Designing a minibinder against TraM

The target is the relaxosome protein TraM from Vibrio.

Target sequence: MSSNQEHIAFKISGHILDIIKETSTKEGISSNLAAKKLLTDFIEKDALINDLTITMLKSSVRQLTIVQRYISTQLGESVAAEVFEKAYEDELEILKSLGVDNG

Starting binder sequence: MEPVSEKTIEAIRREAKEMGIPDDQIEELVRLLREEGSKETGALILSYLIIINRYVKDPEDKRRFASGVLANFMSYLSKLNAILRMN

Folding the sequences together gives this model.
């Protein structure tokens, strides 16, 4: 399957140019190829980290669901609900004491 | 990114050991936390462990749930490390 391609050109200066030239020298490639590599590497890493974050969130929700269902089975729904409320309060206090407060 | 503190790492080590997590798994988690962990990641792990230890009463269930949470975070940190090391 062929892909659509476009020529993209612009001028770069300053620190970003220094990074591109350093990459060009280190990799033994042209400045244009170094810039393309840096851009594609960034886009690929960003996409991978986003996918990883979603996977982590899904796993965390599944683990929470399993634990909550197990506790509800052990204690009955009314008592388990009270435990969940106190555990949530405890979690907020623990995170606050550790300096993790996102507002 | 602010790194996870050694105080938090030691608390994680203590909680995990108390709940029956093998030493080799604890040390691998600690290594990953020092390499890729943040203050937030450490706090989340520690809070999970404290809550499990406090509210899950059966010792085998403590170990089972703690092991699952730690495996999840270790997988996350290991994959994050691999992504960040791509050139």
């Amino acid at each position: 399957m062929s892909s659509n391609q476009e020529h993209i050109a612009f001028k770069i200066s300053g620190h970003i140019l220094d990074i591109i030239k350093e990459t060009s020298t280190k990799e033994g490639i042209s400045s244009n190829l170094a810039a393309k590599k840096l851009l594609t590497d960034f886009i690929e890493k960003d996409a991978l980290i986003n996918d990883l974050t979603i996977t982590m969130l899904k796993s965390s929700v599944r683990q929470l669901t399993i634990v909550q269902r197990y506790i509800s089975t052990q204690l009955g729904e009314s008592v388990a609900a009270e435990v969940f409320e106190k555990a949530y309060e405890d979690e907020l206090e623990i995170l606050k004491s550790l300096g993790v407060d996102n507002g | 990114m602010e790194p996870v503190s050694e105080k938090t790492i030691e608390a994680i080590r203590r909680e995990a050991k108390e709940m029956g997590i093998p030493d080799d798994q604890i040390e691998e988690l600690v290594r990953l936390l020092r390499e890729e962990g943040s203050k937030e990641t450490g706090a989340l792990i520690l809070s999970y462990l404290i809550i499990i230890n406090r509210y899950v009463k059966d010792p085998e269930d403590k170990r089972r749930f703690a092991s699952g949470v730690l495996a999840n975070f270790m997988s996350y940190l290991s994959k994050l490390n691999a992504i960040l090391r791509m050139n």

All structures and binding outcomes here are predictions from a computational model, and none is an experimental measurement.

1. Problem: What does the swap Y48Q, in helix 3 of the starting binder, do? Solution: Predicted affinity increases, and this design becomes the template, the best so far and the base for further swaps. Tyr48 only grazes TraM's Ser60, and Gln48 has no lasting contact, while binder Leu44 leaves target Leu95. These contacts do not explain the gain.

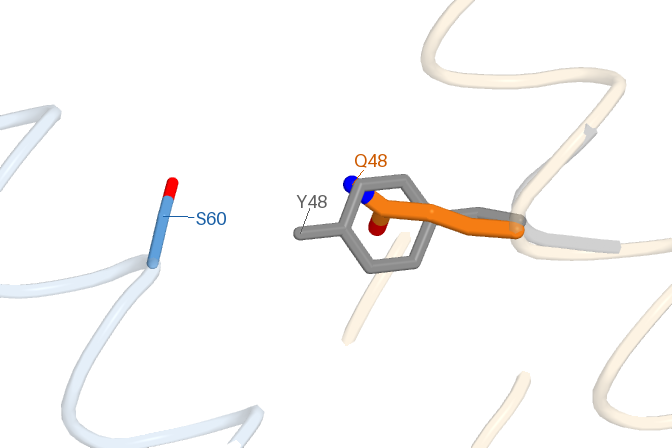
Y48Q near target Ser60, with the old side chain in gray, the new one in orange and the target in blue. Each close-up shows one of several predicted models, with close polar atoms joined by dashes; only those that persist from model to model count as bonds in the text.

2. Problem: How does the binder fare with K39R/Y76R, which puts arginines in helices 3 and 4? Solution: It is far less likely to bind, by the model, so the template stays. Lys39 hydrogen-bonds to the backbone of target Gly99, and Tyr76 lies against target Leu52 and Met56. The variant cannot be placed reliably on TraM. A charge may suit that nonpolar patch poorly, but neither swap is tested alone.

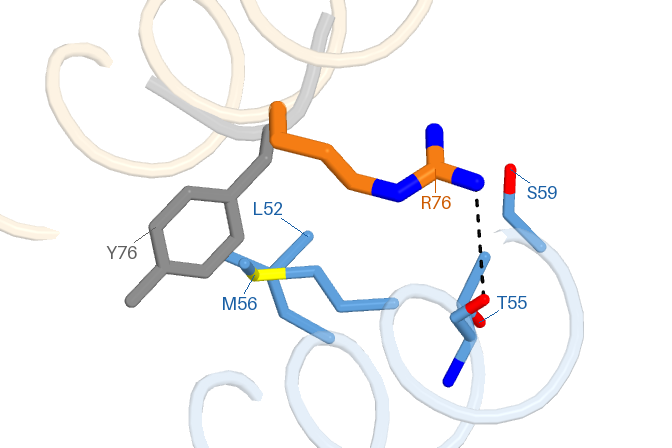
Y76R with target Leu52, Thr55, Met56 and Ser59.

3. Problem: Does removing a charge from helix 4 with K79Q matter? Solution: Predicted affinity is about the same, and the template is kept. Glutamine rests against target Leu52 as lysine does, which suggests that this contact uses the carbon stem of the side chain and needs no positive tip.

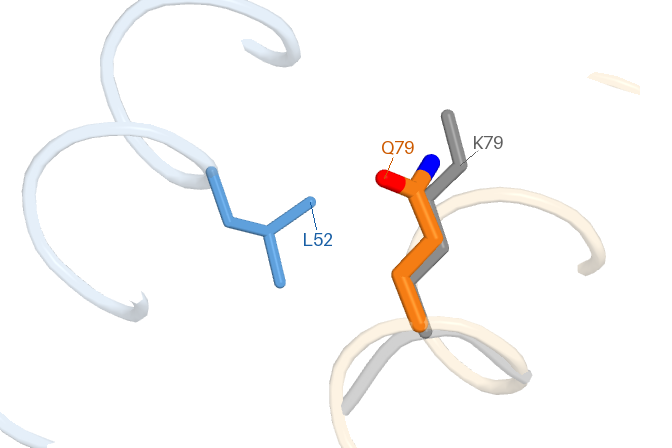
K79Q beside target Leu52.

4. Problem: What follows from F73L/K79Y, both in helix 4? Solution: The calculation disfavors the pair, and it is dropped. Leu73 loses the contact that Phe73 makes with target Met56, while Tyr79 still meets target Leu52. Binder Leu44 gains contact with target Leu95, and binder Asn72 a hydrogen bond to target Ser60, without making up the difference. Either swap could carry the cost.

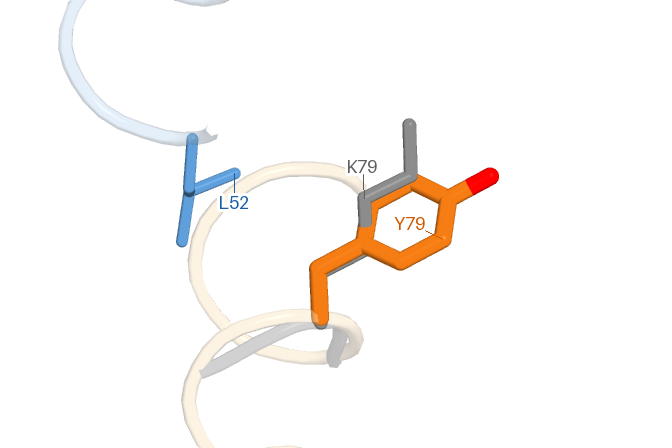
K79Y beside target Leu52.

5. Problem: How does L44P/Y55F/G68S, spanning helices 3 and 4, compare with the template? Solution: It is predicted to bind more weakly and is set aside. Phe55 keeps tyrosine's contacts with target Val83 and Ala87 but lacks the hydroxyl that bonds to target Asp90. Ser68 makes a backbone hydrogen bond to target Gln63, while binder Lys39 and Ala43 lose contacts along TraM's Leu98 to Val100. Pro44 makes no stable contact and may distort helix 3, though the effects cannot be separated.

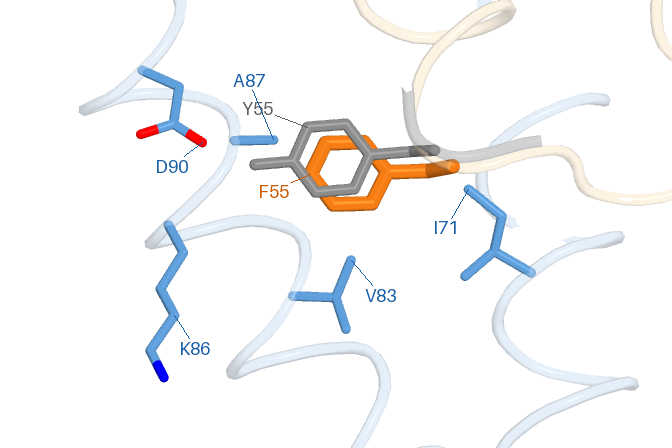
Y55F among target Ile71, Val83, Lys86, Ala87 and Asp90.

6. Problem: What about I50V/K57L/K79Q, in helix 3, the following loop and helix 4? Solution: The design is predicted to bind more tightly and becomes the template. Val50 still meets target Ile94, Gln79 still meets target Leu52, and position 57 has no firm partner before or after. Binder Ile51 and Asn72 lose touch with target Asp90 and Met56, respectively. K79Q alone is neutral, which points toward the other swaps or the combination, but the contacts offer no reason.

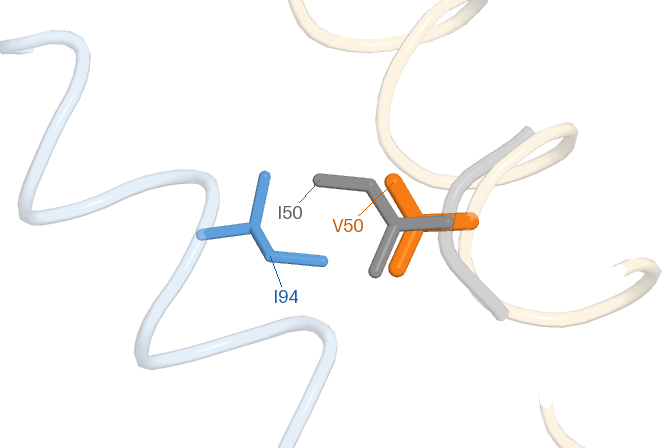
I50V next to target Ile94.

7. Problem: What is the effect of V56A, in the loop between helices 3 and 4? Solution: Predicted affinity decreases, so valine stays. Val56 leans on TraM's Tyr70, and alanine loses that contact, although binder Asn72 regains target Met56. The branched side chain probably supplies the nonpolar reach needed to cover the ring.

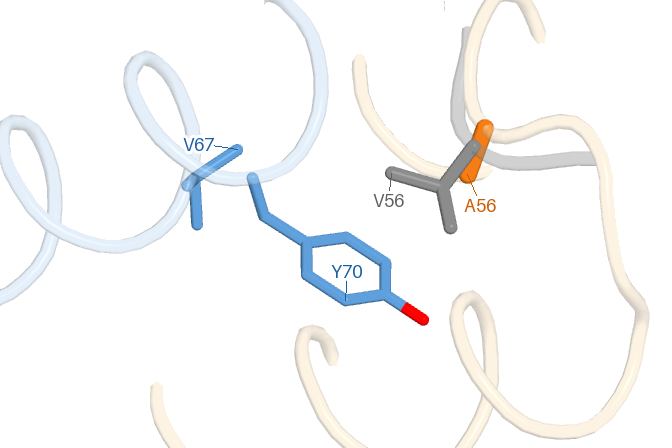
V56A with target Val67 and Tyr70.

8. Problem: Does D58E/D61S/F73K, in that loop and helix 4, shift the prediction? Solution: The calculation shows no clear preference, and the template is unchanged. Glu58 hydrogen-bonds to target Tyr70, which Asp58 only brushes, and Ser61 preserves the bond that Asp61 makes to the same tyrosine. Lys73 gives up phenylalanine's contact with target Met56. That contact may be dispensable, or the new bond may offset its loss.

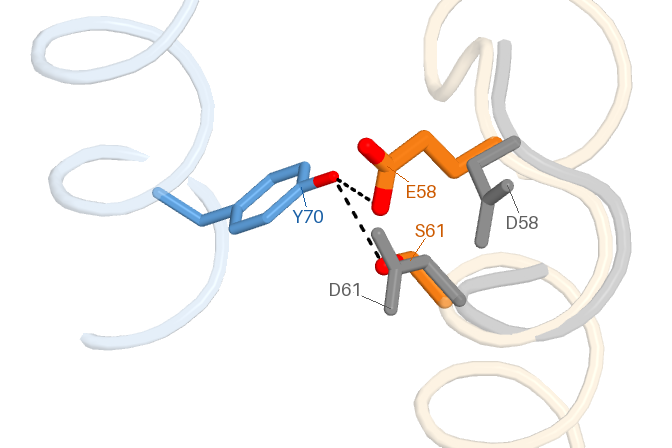
D61S and D58E around target Tyr70.

9. Problem: What happens when A43E adds an acid to helix 3? Solution: The swap is expected to hurt binding and is not kept. Ala43 sits against target Leu98, whereas Glu43 lies against target Leu95 and Val100, and binder Lys39 loses its bond to the backbone of target Gly99. A larger, charged group seems to fit poorly among these nonpolar residues.

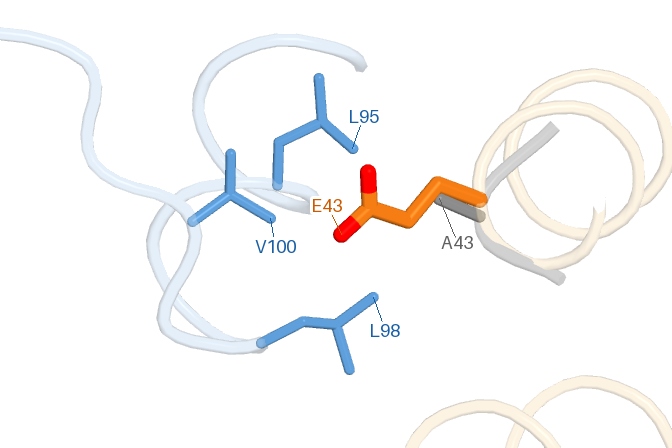
A43E with target Leu95, Leu98 and Val100.

10. Problem: How does E40D/I83M, in helices 3 and 4, turn out? Solution: Predicted affinity falls sharply, and the template stands. Either acid at position 40 only skims target Val100. Met83 keeps target Leu48, Ile49 and Leu52 but loses Lys45, and nearby, binder Leu80 leaves target Ile49 while binder Leu84 loses its backbone bond to target Lys45. The clustered losses suggest that branched isoleucine seats this helix end better, although I83M is not tested alone.

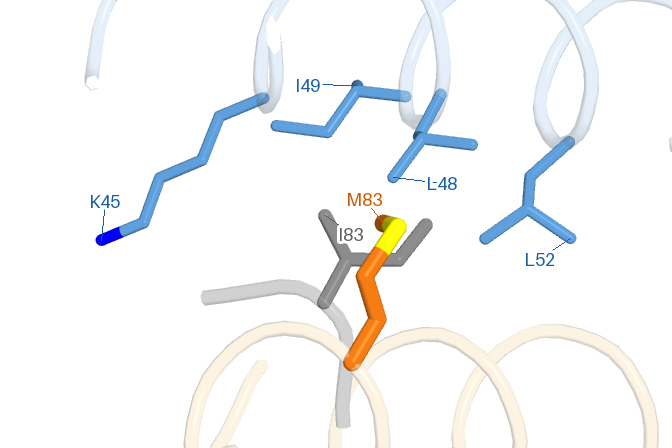
I83M among target Lys45, Leu48, Ile49 and Leu52.

11. Problem: What does T8A do in helix 1? Solution: The binder is more likely to bind, by the model, and this is the new template. Thr8 hardly reaches TraM's Leu98, whereas Ala8 settles against it. A small, nonpolar residue that favors helices may allow a closer approach to the leucine.

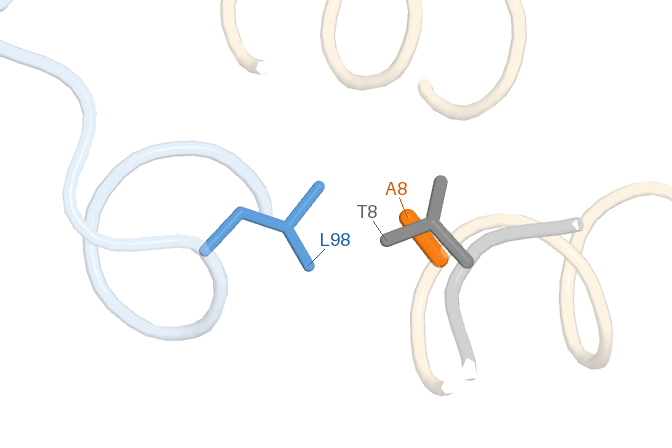
T8A beside target Leu98.

12. Problem: What comes of R54H in helix 3? Solution: Weaker binding is predicted, so arginine remains. Arg54 forms a salt bridge with target Asp90, which His54 scarcely contacts, and binder Ala43 also loses target Val100. Histidine is shorter and mostly uncharged, so it probably cannot engage the acid well from here.

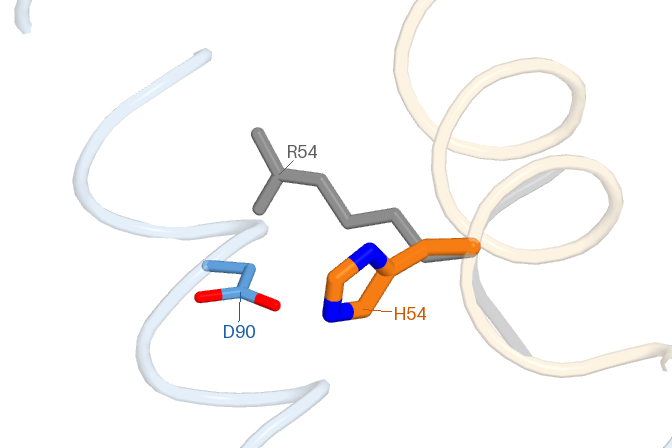
R54H near target Asp90.

13. Problem: How does the model treat D58G/V69M, in the loop and helix 4? Solution: It disfavors the pair, leaving the template in place. Position 58 stays at the fringe of target Tyr70, and position 69 at the fringe of target Gln63. Helix 3 gains contacts with target Glu91 and Leu98, but binder Asn72 loses its hydrogen bond to target Ser60. Glycine may loosen the loop, though the contacts do not settle the cause.

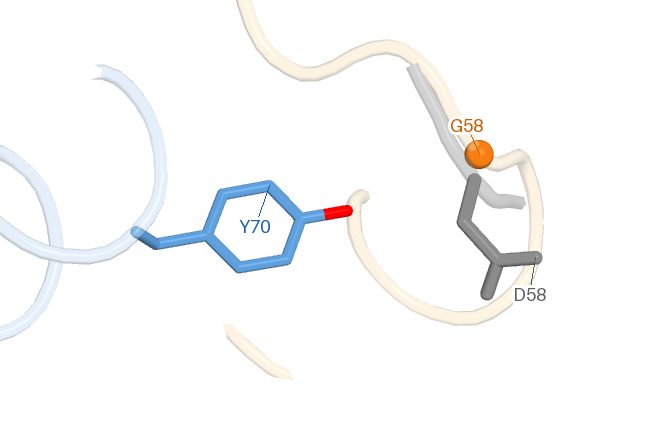
D58G near target Tyr70.

14. Problem: What results from V50I/F65L, which restores isoleucine in helix 3 and replaces a ring in helix 4? Solution: Predicted affinity drops, and neither swap is kept. Ile50 meets target Ile94 as valine does. Phe65 spans target Ile66, Val67 and Tyr70, of which Leu65 retains only Tyr70, while adding a backbone bond to target Gln63. Binder Lys7 and Ala8 also lose contacts with target Ser97 and Leu98. Reduced nonpolar coverage is a plausible cause, but V50I may contribute.

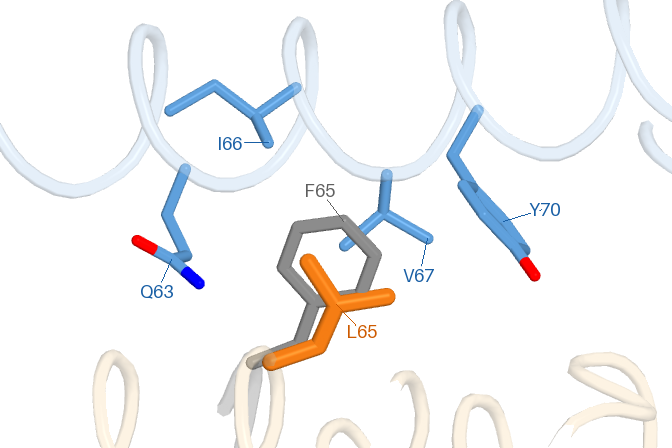
F65L with target Gln63, Ile66, Val67 and Tyr70.

15. Problem: What if D61I/I83D exchanges an acid and an isoleucine across helix 4? Solution: The design is predicted to bind far more weakly and is discarded. Ile61 touches target Tyr70 but cannot make aspartate's hydrogen bond. Asp83 retains target Leu48 while losing Lys45, Ile49 and Leu52, and the backbones of binder Leu84 and Met86 release target Lys45. A charge in this largely nonpolar patch is probably costly, though D61I may share the blame.

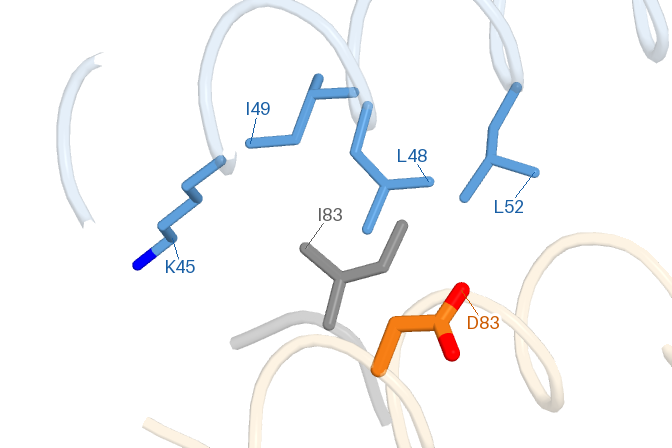
I83D among target Lys45, Leu48, Ile49 and Leu52.

16. Problem: Does N72L, midway along helix 4, make a difference? Solution: The design is about as likely to bind, by the model, and the template keeps asparagine. Asn72 hydrogen-bonds to target Ser59 and Ser60 and touches Gln63. Leucine lies against these residues and target Met56 without the bonds, so added packing may balance the lost polar interactions.

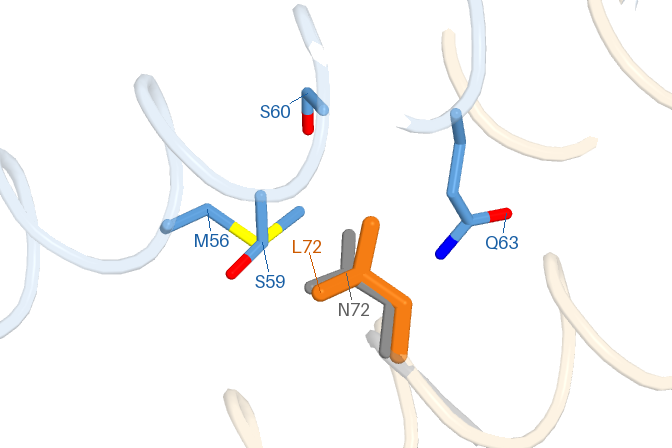
N72L with target Met56, Ser59, Ser60 and Gln63.

17. Problem: Where does I51F/M74L, in helices 3 and 4, lead? Solution: The calculation favors it, and it becomes the template. Ile51 touches only target Ala87, whereas Phe51 also reaches target Leu64, Val67, Gln68, Ile71 and Phe84. Position 74 has no persistent contact in either form. The ring probably fills a mostly nonpolar hollow, outweighing losses such as that between binder Ser47 and target Ile94, but a contribution from M74L cannot be excluded.

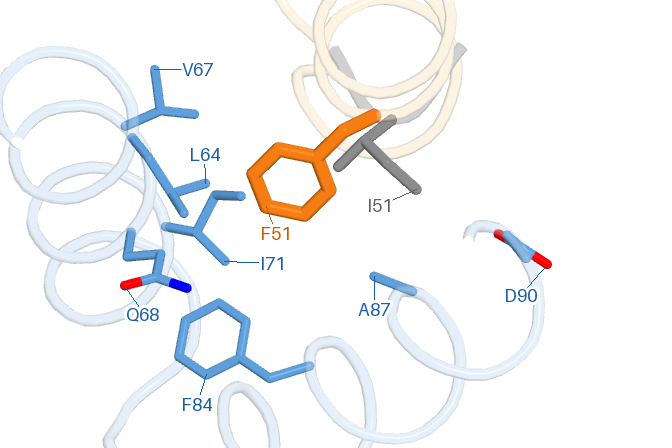
I51F among target Leu64, Val67, Gln68, Ile71, Phe84 and Ala87.

18. Problem: How does R54N, in helix 3, affect the design? Solution: Predicted affinity hardly changes, and the template keeps arginine. Asn54 replaces the salt bridge to target Asp90 with a hydrogen bond. Taken with the histidine trial, this suggests that a well-placed polar link to the acid matters more than a positive charge.

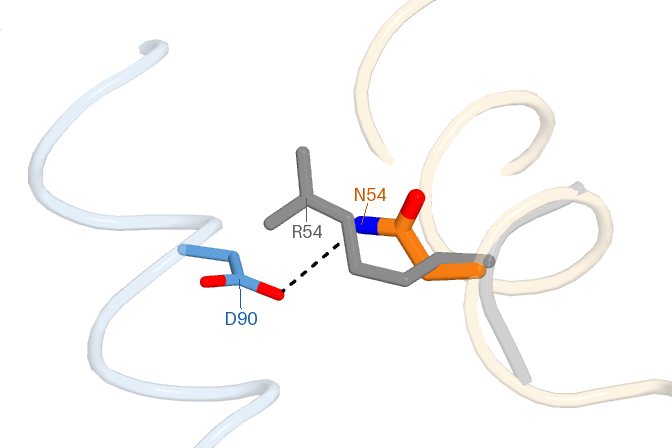
R54N near target Asp90.

The best design overall is the template from trial 17. It carries T8A/Y48Q/I50V/I51F/K57L/M74L/K79Q, has a confidently modelled interface, and is predicted to be far more likely to bind than the starting design.

Final binder sequence: MEPVSEKAIEAIRREAKEMGIPDDQIEELVRLLREEGSKETGALILSQLVFINRYVLDPEDKRRFASGVLANFLSYLSQLNAILRMN

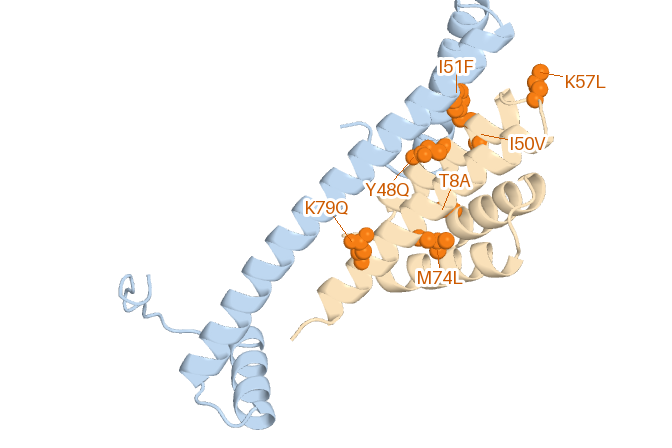
The final complex, with TraM in pale blue, the binder in pale orange and the side chains that differ from the start as orange spheres.

The predictions favor a binder whose helices 3 and 4 cover TraM's nonpolar surfaces with side chains of matching size. Binder Phe51 reaches between target Val67 and Phe84, binder Val56 and Phe65 cover target Tyr70, and binder Tyr76 covers target Leu52 and Met56. Binder Ile83 sits by target Leu48 and Ile49, with the neighboring backbone bonded to target Lys45. Small alanines at binder positions 8 and 43 suit the surface around target Leu98 and Val100. Among these positions, only 8, 43 and 56 are tested by single swaps.

The favored designs also supply polar partners: binder Arg54 or Asn54, along with Tyr55, for target Asp90, binder Asp61 for target Tyr70, and binder Lys39 for the backbone of target Gly99. Binder position 72 accepts asparagine or leucine, and 79 accepts lysine or glutamine.

The calculations argue against Glu43, His54 and Ala56 in the binder. With less certainty, since other swaps accompany them, they also argue against Pro44, Phe55 and Leu65. The largest predicted losses come in designs that replace Tyr76 with arginine, or Ile83 with methionine or aspartate.